Our target is a bacterial DUF1492 domain-containing protein, with this sequence: MASAKVLYNLEKTMNTYKELKKKLEMLSMSIIKIRPMDGNNNSKITILDKLLEMDDMLDGLDEKEEMLLRLVYLEGTTFEKASSTIGVSRATAFRMRDRAATKIYEMKGRIYVSMPGCV

Our starting binder is a nanobody, numbered sequentially along its chain: QVQLVESGGGLVQPGGSLRLSCVASGFTSSDYVTNWFRQAPGKEREFVAGVQTIRDRTYYADSVKGRFTVSRDDAKNTVYLQMNSLKPEDTGVYYCKRNDYDIFLLLWGQGTQVTVSS

Predicted structure:
């Protein structure tokens, strides 16, 4: 079972991802309110750089682990519904969340190497 | 309908070459990452190579550096994996995965089989 510190880090990490995605959507959706390209482009690239880093971390998870985290924390699905969607019991889904949380916690202590060119 | 479809797999002798294609259909976008993964029977899926469009960078697993090249053709909405000097250990099902930041979707293709044997 993952510690409270590890689970708190997961929640903060996924919350940060969700907030960055929302900011990117707001920057990208206004056709009528065109902002200065240099200023908006720099902000957009900074957000995209952070999202790229976070997606690289999520790519290091098992496929069902990644799907579970995206359903629960990014889409707001319950653990019951998410577990049904990925084809596992609710108890298995919580164990998968704990494993994924531990992996993410360990990755934040170093550069993840799923893209070996960046070691 | 939004999807990715891989193609270009096949049977090839060691030292041969193949080019895989990952075609995105039902949408267009400019900000995305497409990564290639592979999975051999009984093994975990592993990263092979990828491209991100934000800074136009490519990435490779150590086991494929110098042999594989990822590229893209935006007019065809396609990402390619050129595989040269193929080895038996390159055998597996190859998948493309796309994180798209314009349509905000994560997409997987269904995979294409690559078999390298004499």

Every structure and outcome here comes from prediction, and no affinity has been measured.

We begin with Y101→R, and this variant's predicted affinity sinks far below that of the starting design, our current lead. In CDR3, Y101 rests against the target's L48, L51 and L52 and hydrogen-bonds to its D55. With arginine, the model finds no convincing way to dock. Arginine could in principle pair with D55, so I suspect the problem is losing a flat ring among leucines.

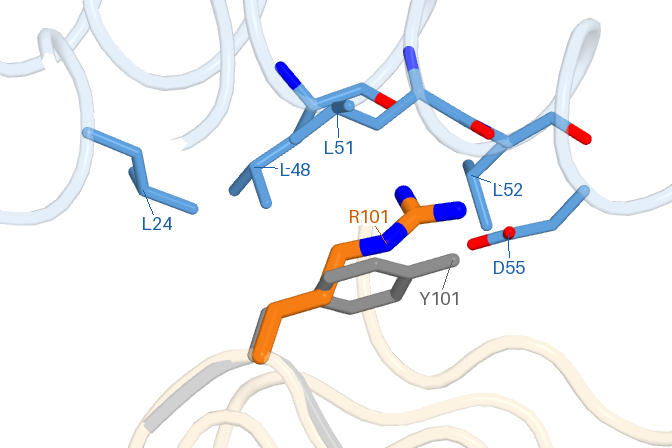
Y101→R overlaid on the earlier pose near target L48, L51, L52 and D55, with the old side chain gray, the new one orange and target residues blue. Dashes in these pictures mark polar contacts in a single prediction; the text follows the consensus of the predictions, so the two can differ.

R55→Q on the binder: predicted binding is sharply down against the current lead. This CDR2 arginine forms a salt bridge with the target's D49. Glutamine remains polar but has no charge, and the complex becomes uncertain, which suggests that the charge matters.

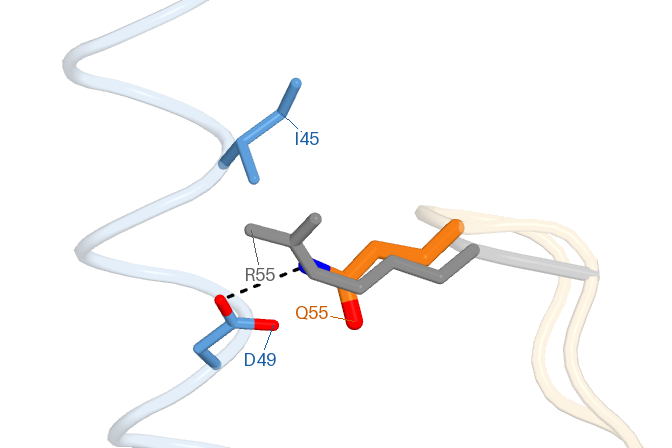
R55→Q beside target I45 and D49.

With D31→P + I54→S + Y59→N, predicted binding suffers badly. In CDR1, D31 pairs with the target's K44 and touches its L48. In CDR2, I54 lies against target L48 and L52, while the binder's Y59 has no consistent partner. We remove a charge and a hydrophobic contact together, and without a reliable structure we cannot divide the blame.

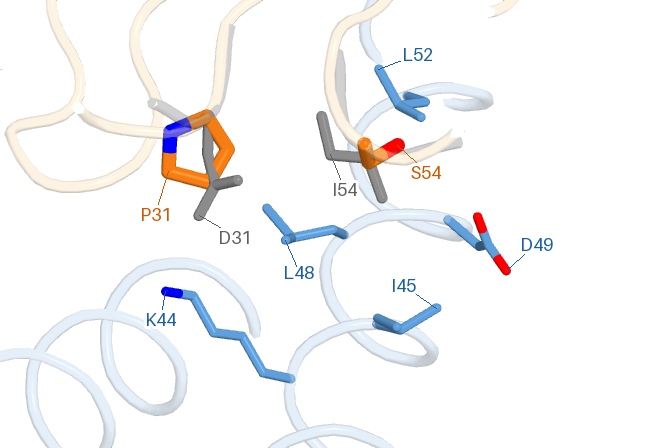
I54→S and D31→P superimposed on the earlier pose near target K44, L48 and L52.

The prediction for D31→F + F104→D is a setback. Phenylalanine cannot keep D31's salt bridge to target K44. Meanwhile, aspartate replaces a CDR3 ring that lies along the target's K21, L24 and E25, potentially putting an acid next to an acid. Either could explain why no clear binding mode emerges.

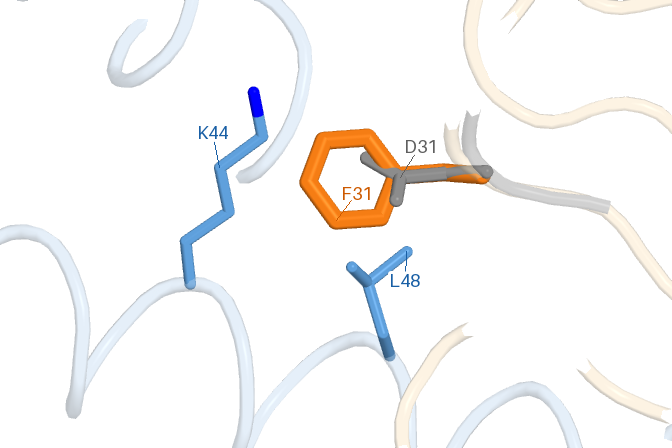
D31→F beside target K44 and L48.

Now take I54→N alone. Its expected affinity falls well below the current lead's. Asparagine is about the size of isoleucine, but it offers a polar amide to the target's L48 and L52. The docking becomes unreliable, and I infer that this position needs a hydrophobic side chain.

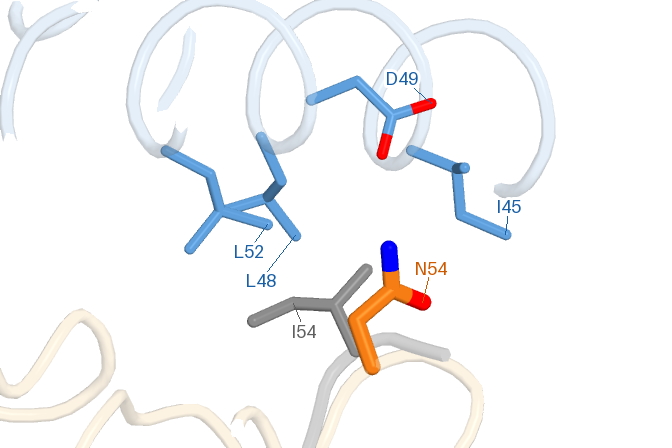
I54→N overlaid on the earlier pose near target L48, D49 and L52.

For I54→A, modelled binding is far down, again without a trustworthy complex. Alanine is nonpolar, but its methyl group probably cannot reach target L48 and L52. Read alongside asparagine, this suggests that position 54 needs bulk as well as hydrophobicity.

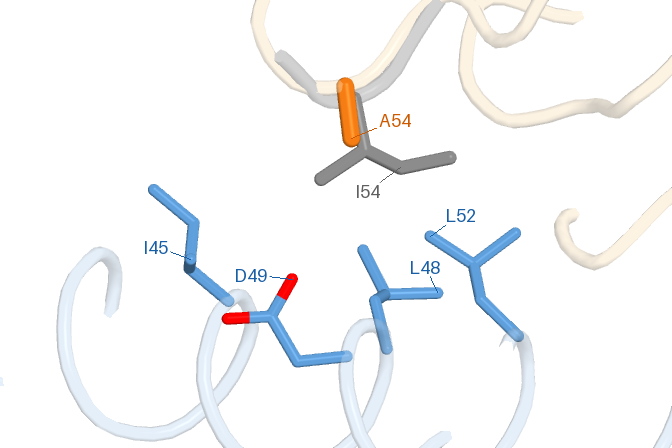
I54→A placed on the earlier pose near target L48, D49 and L52.

When we try N99→T + D102→E + F104→Y, all in CDR3, predicted binding suffers severely. N99 sits against target D55 and hydrogen-bonds to target R70, D102 only grazes target K44, and F104 covers target K21, L24 and E25. These substitutions look conservative, yet the model cannot settle on an arrangement. The contacts do not tell us why.

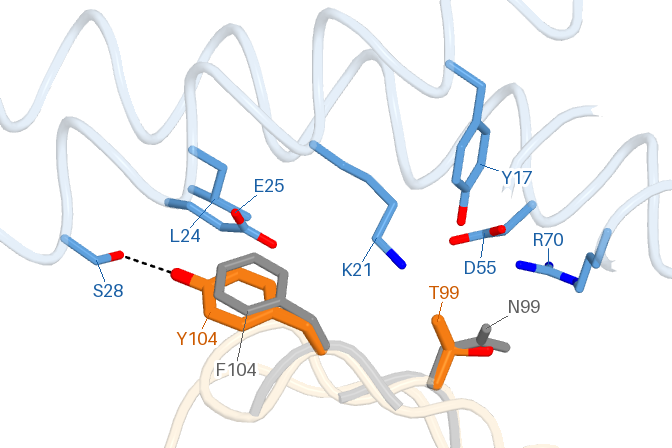
F104→Y and N99→T with target K21, L24, E25, D55 and R70.

In short, D31→E + R55→N + Y101→Q is a large predicted setback. Glutamate keeps the charge that faces target K44, but the other substitutions remove the salt bridge to target D49 and the ring on target L48, L51 and L52. No dependable complex results. That fits the single substitutions at 55 and 101, and says little about glutamate at 31.

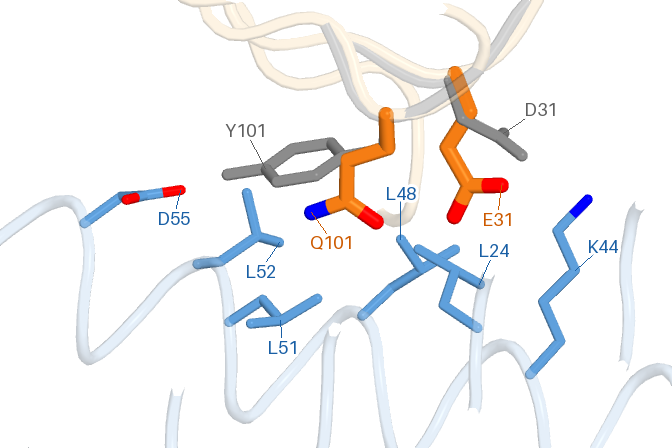
Y101→Q and D31→E overlaid on the earlier pose near target K44, L48, L51, L52 and D55.

The N35→F + K97→T + N99→T variant's predicted affinity sinks far below the current lead's. N35, in CDR1, hydrogen-bonds to the target's D59. K97, in CDR3, forms salt bridges with that same aspartate and with target E66, and N99 reaches target R70. The variant has no credible placement, perhaps because this whole polar network is disturbed at once.

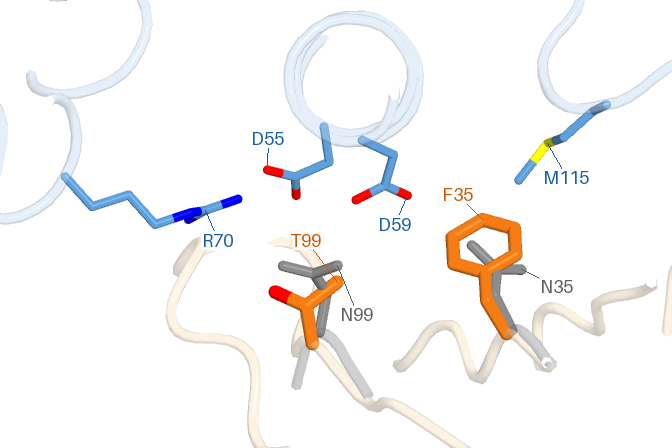
N35→F and N99→T superimposed on the earlier pose near target D55, D59 and R70.

F104→N by itself sends predicted binding steeply down, and leaves the docking unresolved. The target's K21 and E25 have charged tips, but their carbon stems form a greasy surface with L24. A small amide probably cannot cover that surface as a ring does.

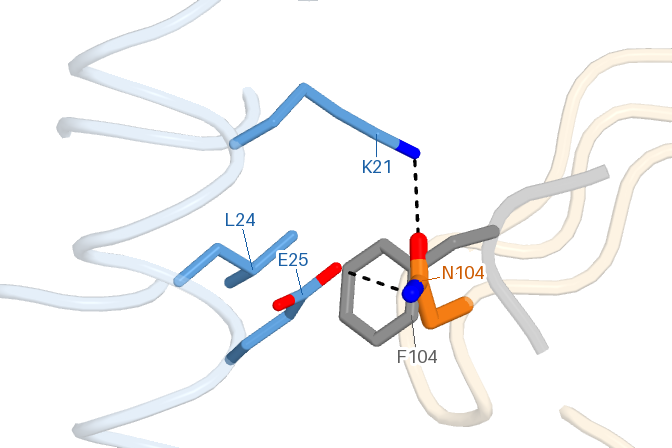
F104→N beside target K21, L24 and E25.

As for V33→Y, predicted binding improves. The CDR1 valine only brushes the target's L52. Tyrosine extends farther, resting on both L52 and D56 of the target and hydrogen-bonding to D56. Its ring suits the leucine and its hydroxyl suits the acid, a likely reason for the gain. We carry Y33 forward in the current lead.

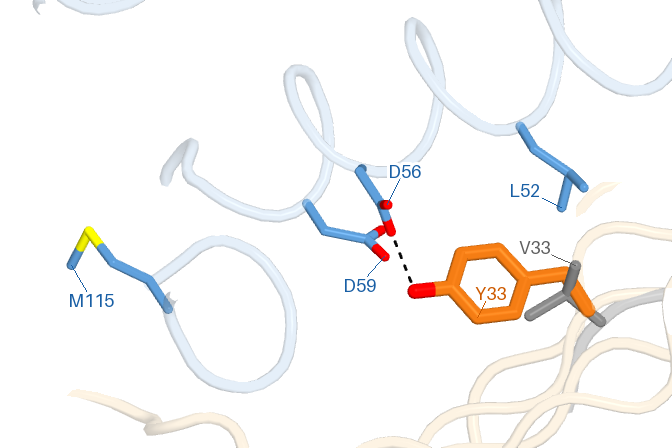
V33→Y with target L52, D56 and D59.

Our computed verdict on Q52→V + Y101→Q is a major setback. The binder's Q52, in CDR2, leans on the target's L52, and valine shortens that reach. Glutamine at 101 might still hydrogen-bond to target D55, but has no ring for the neighboring leucines. The docking is uncertain, and we cannot separate the two effects.

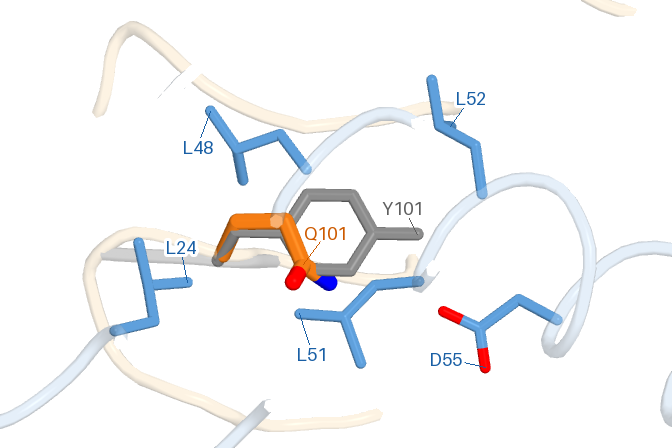
Y101→Q overlaid on the earlier pose near target L48, L51, L52 and D55.

With F104→N + L106→E, computed affinity drops far below the current lead's. L106, in CDR3, lies against the target's R70, so glutamate might seem a natural partner. But it arrives with asparagine at 104, already costly alone, and no reliable complex forms in the model. We learn only that glutamate does not rescue that loss.

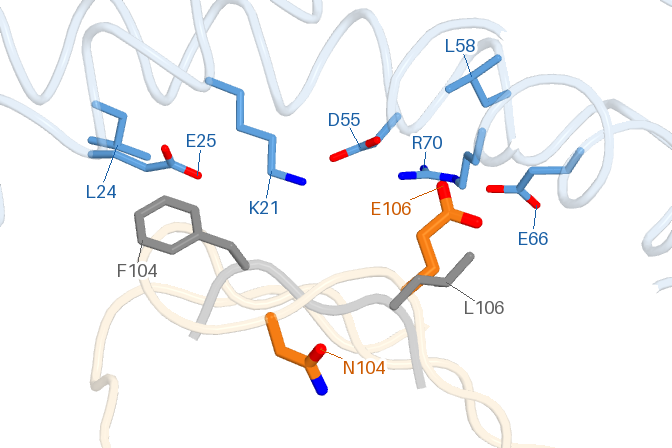
F104→N and L106→E placed on the earlier pose near target K21, L24, E25 and R70.

N99→R + F104→W + L106→F on the binder: predicted binding is strongly up. R99 gives up asparagine's hydrogen bond to target R70 but keeps contact with D55, forms salt bridges with D56 and D59, and hydrogen-bonds to the backbone of L52, all on the target. W104 retains target K21 and L24, leaves E25, and reaches Y17 and L51. F106 stays on target R70.

The nanobody also shifts. Its framework R45 gains hydrogen bonds to the backbone of target D59 and L61, and its F47 meets target S114. Its D31 loses target K44 and L48, and its N35 loses target D59. A positive charge among acids and a broader ring both make chemical sense, but neither is tested alone. All three substitutions enter the current lead.

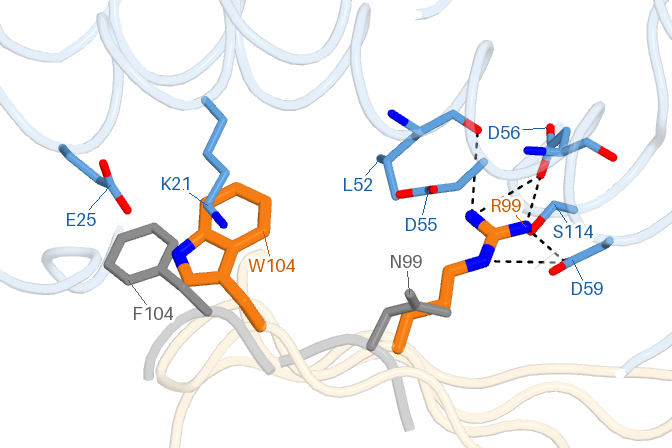
N99→R and F104→W with target K21, E25, L52, D55, D56 and D59.

In the case of R55→K + Y59→S, predicted binding is essentially unaffected. Lysine preserves the salt bridge to target D49, while serine gives up the contacts that the binder's Y59 now makes with target M115 and P116. As the pose adjusts, binder F47 leaves target S114 and binder R99 gains a hydrogen bond to the backbone of target D55. The tyrosine seems dispensable here, and we keep the current lead.

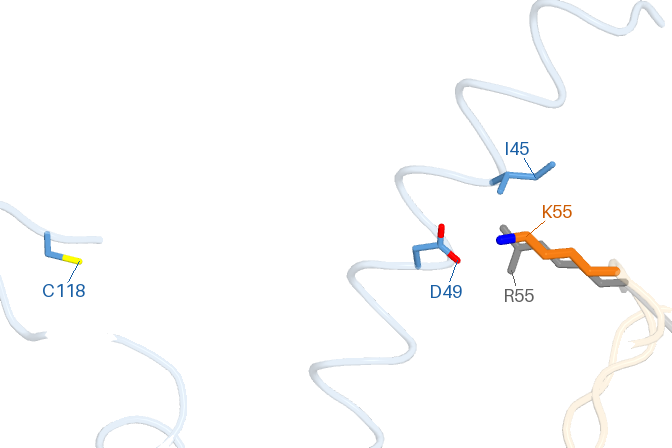
R55→K beside target I45 and D49.

Y33→S + I54→D + F106→M comes out as a large predicted setback, with no well-defined complex. We lose the ring on target L52 and the ring on target R70. We also put an acid where I54 now touches the target's I34 and L48. Our earlier results at 54 make that aspartate a suspect, though it is not isolated.

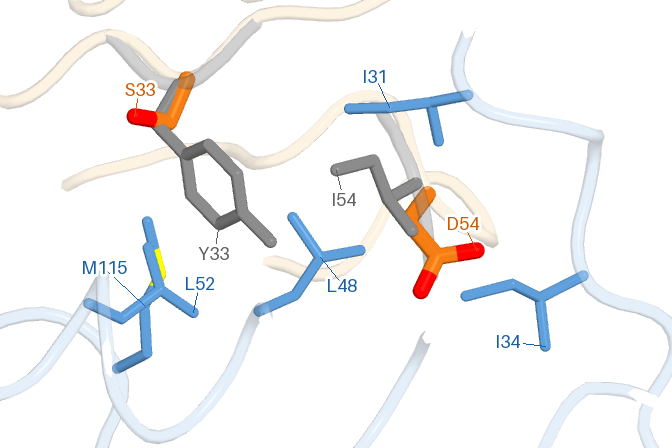
I54→D and Y33→S overlaid on the earlier pose near target I34, L48 and L52.

With R55→K alone, expected affinity stays about level with that of the current lead, which we retain. This time the salt bridge to target D49 disappears, and lysine merely skims target I45. The pose moves, with binder W104 gaining a hydrogen bond to target E25 and binder F47 leaving target S114. So that salt bridge is not essential in this design, although a nearby positive charge may still help.

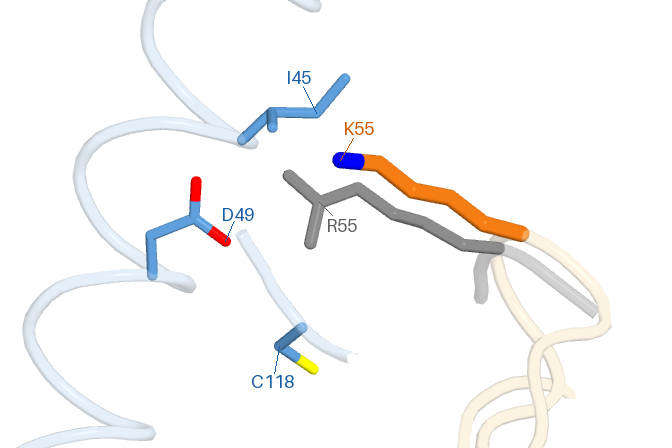
R55→K with target I45 and D49.

For Y33→D + R57→Y + D102→T, modelled binding is far down. D33 hardly reaches target L52, where tyrosine made firm contact. R57, in CDR2, and D102 had only glancing contacts with target V119 and I31, respectively, and their replacements have no lasting partners. In the shifted pose, binder D31 regains target K44, but binder R45 and R99 lose their backbone hydrogen bonds to target D59 and L52, and binder F47 leaves target S114. Repulsion between D33 and the target's D56 and D59 is one plausible cause.

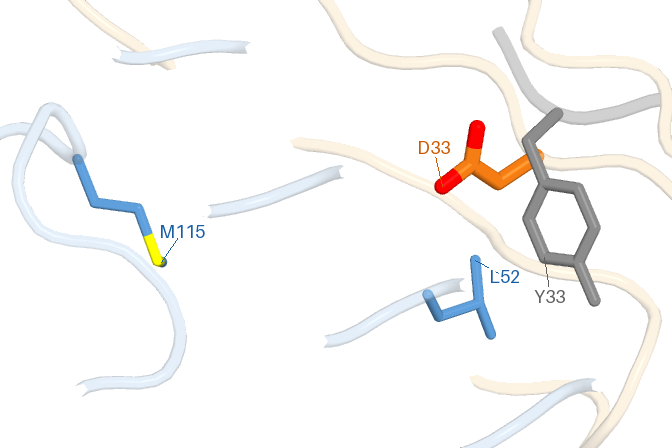
Y33→D beside target L52 and M115.

On the matter of Y33→R + R99→I, predicted binding improves. R33 keeps tyrosine's contact with target L52 and takes over the salt bridges to target D56 and D59 from position 99. I99 lacks arginine's polar bonds and simply rests against target D55. With the accompanying shift, binder D31 regains target K44, binder N35 regains target D59, and binder Q52 settles on target L52. The positive charge may be better placed at 33, but we can only credit the pair, and both are carried forward.

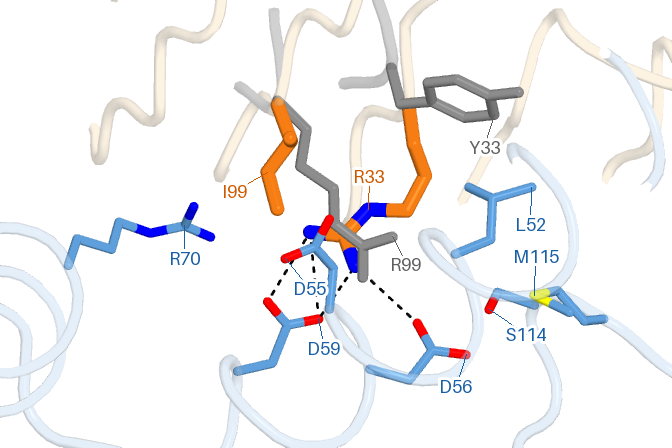
R99→I and Y33→R with target L52, D55, D56 and D59.

That gives us our best design overall, carrying V33→R + N99→I + F104→W + L106→F relative to the start. Its interface is modelled with confidence, and it is predicted to bind far better than the starting nanobody.

Here is its sequence: QVQLVESGGGLVQPGGSLRLSCVASGFTSSDYRTNWFRQAPGKEREFVAGVQTIRDRTYYADSVKGRFTVSRDDAKNTVYLQMNSLKPEDTGVYYCKRIDYDIWLFLWGQGTQVTVSS

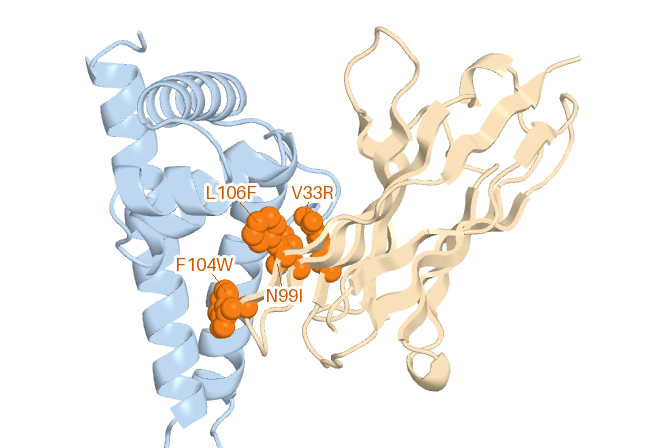
The whole final complex, with the target pale blue, the binder pale orange and side chains that differ from the start as orange spheres.

So what does this target want? The predictions favor substantial hydrophobic side chains on its helical leucines: binder I54 on target L48 and L52, and binder Y101 on target L48, L51 and L52, with its hydroxyl reaching D55. They favor a large ring at binder position 104, where tryptophan covers target Y17, K21, L24 and L51. Binder F106 extends the contact across target E66, M67 and R70, though its own contribution is untested.

They also favor positive charges facing the target's acids. Binder R33 serves D56 and D59, binder K97 serves D59 and E66, and position 55 takes arginine or lysine near D49. With arginine at 33, isoleucine is enough at 99. Around these, binder N35 and R45 hydrogen-bond to the target's D59 region, and binder D31 pairs with its K44.

What the predictions discourage is a small or polar residue at 54, losing the ring at 101 or 104, and a neutral amide at 55. On the weaker evidence of combined substitutions, I would also avoid an acid at 33 and dismantling the polar contacts at 35 and 97.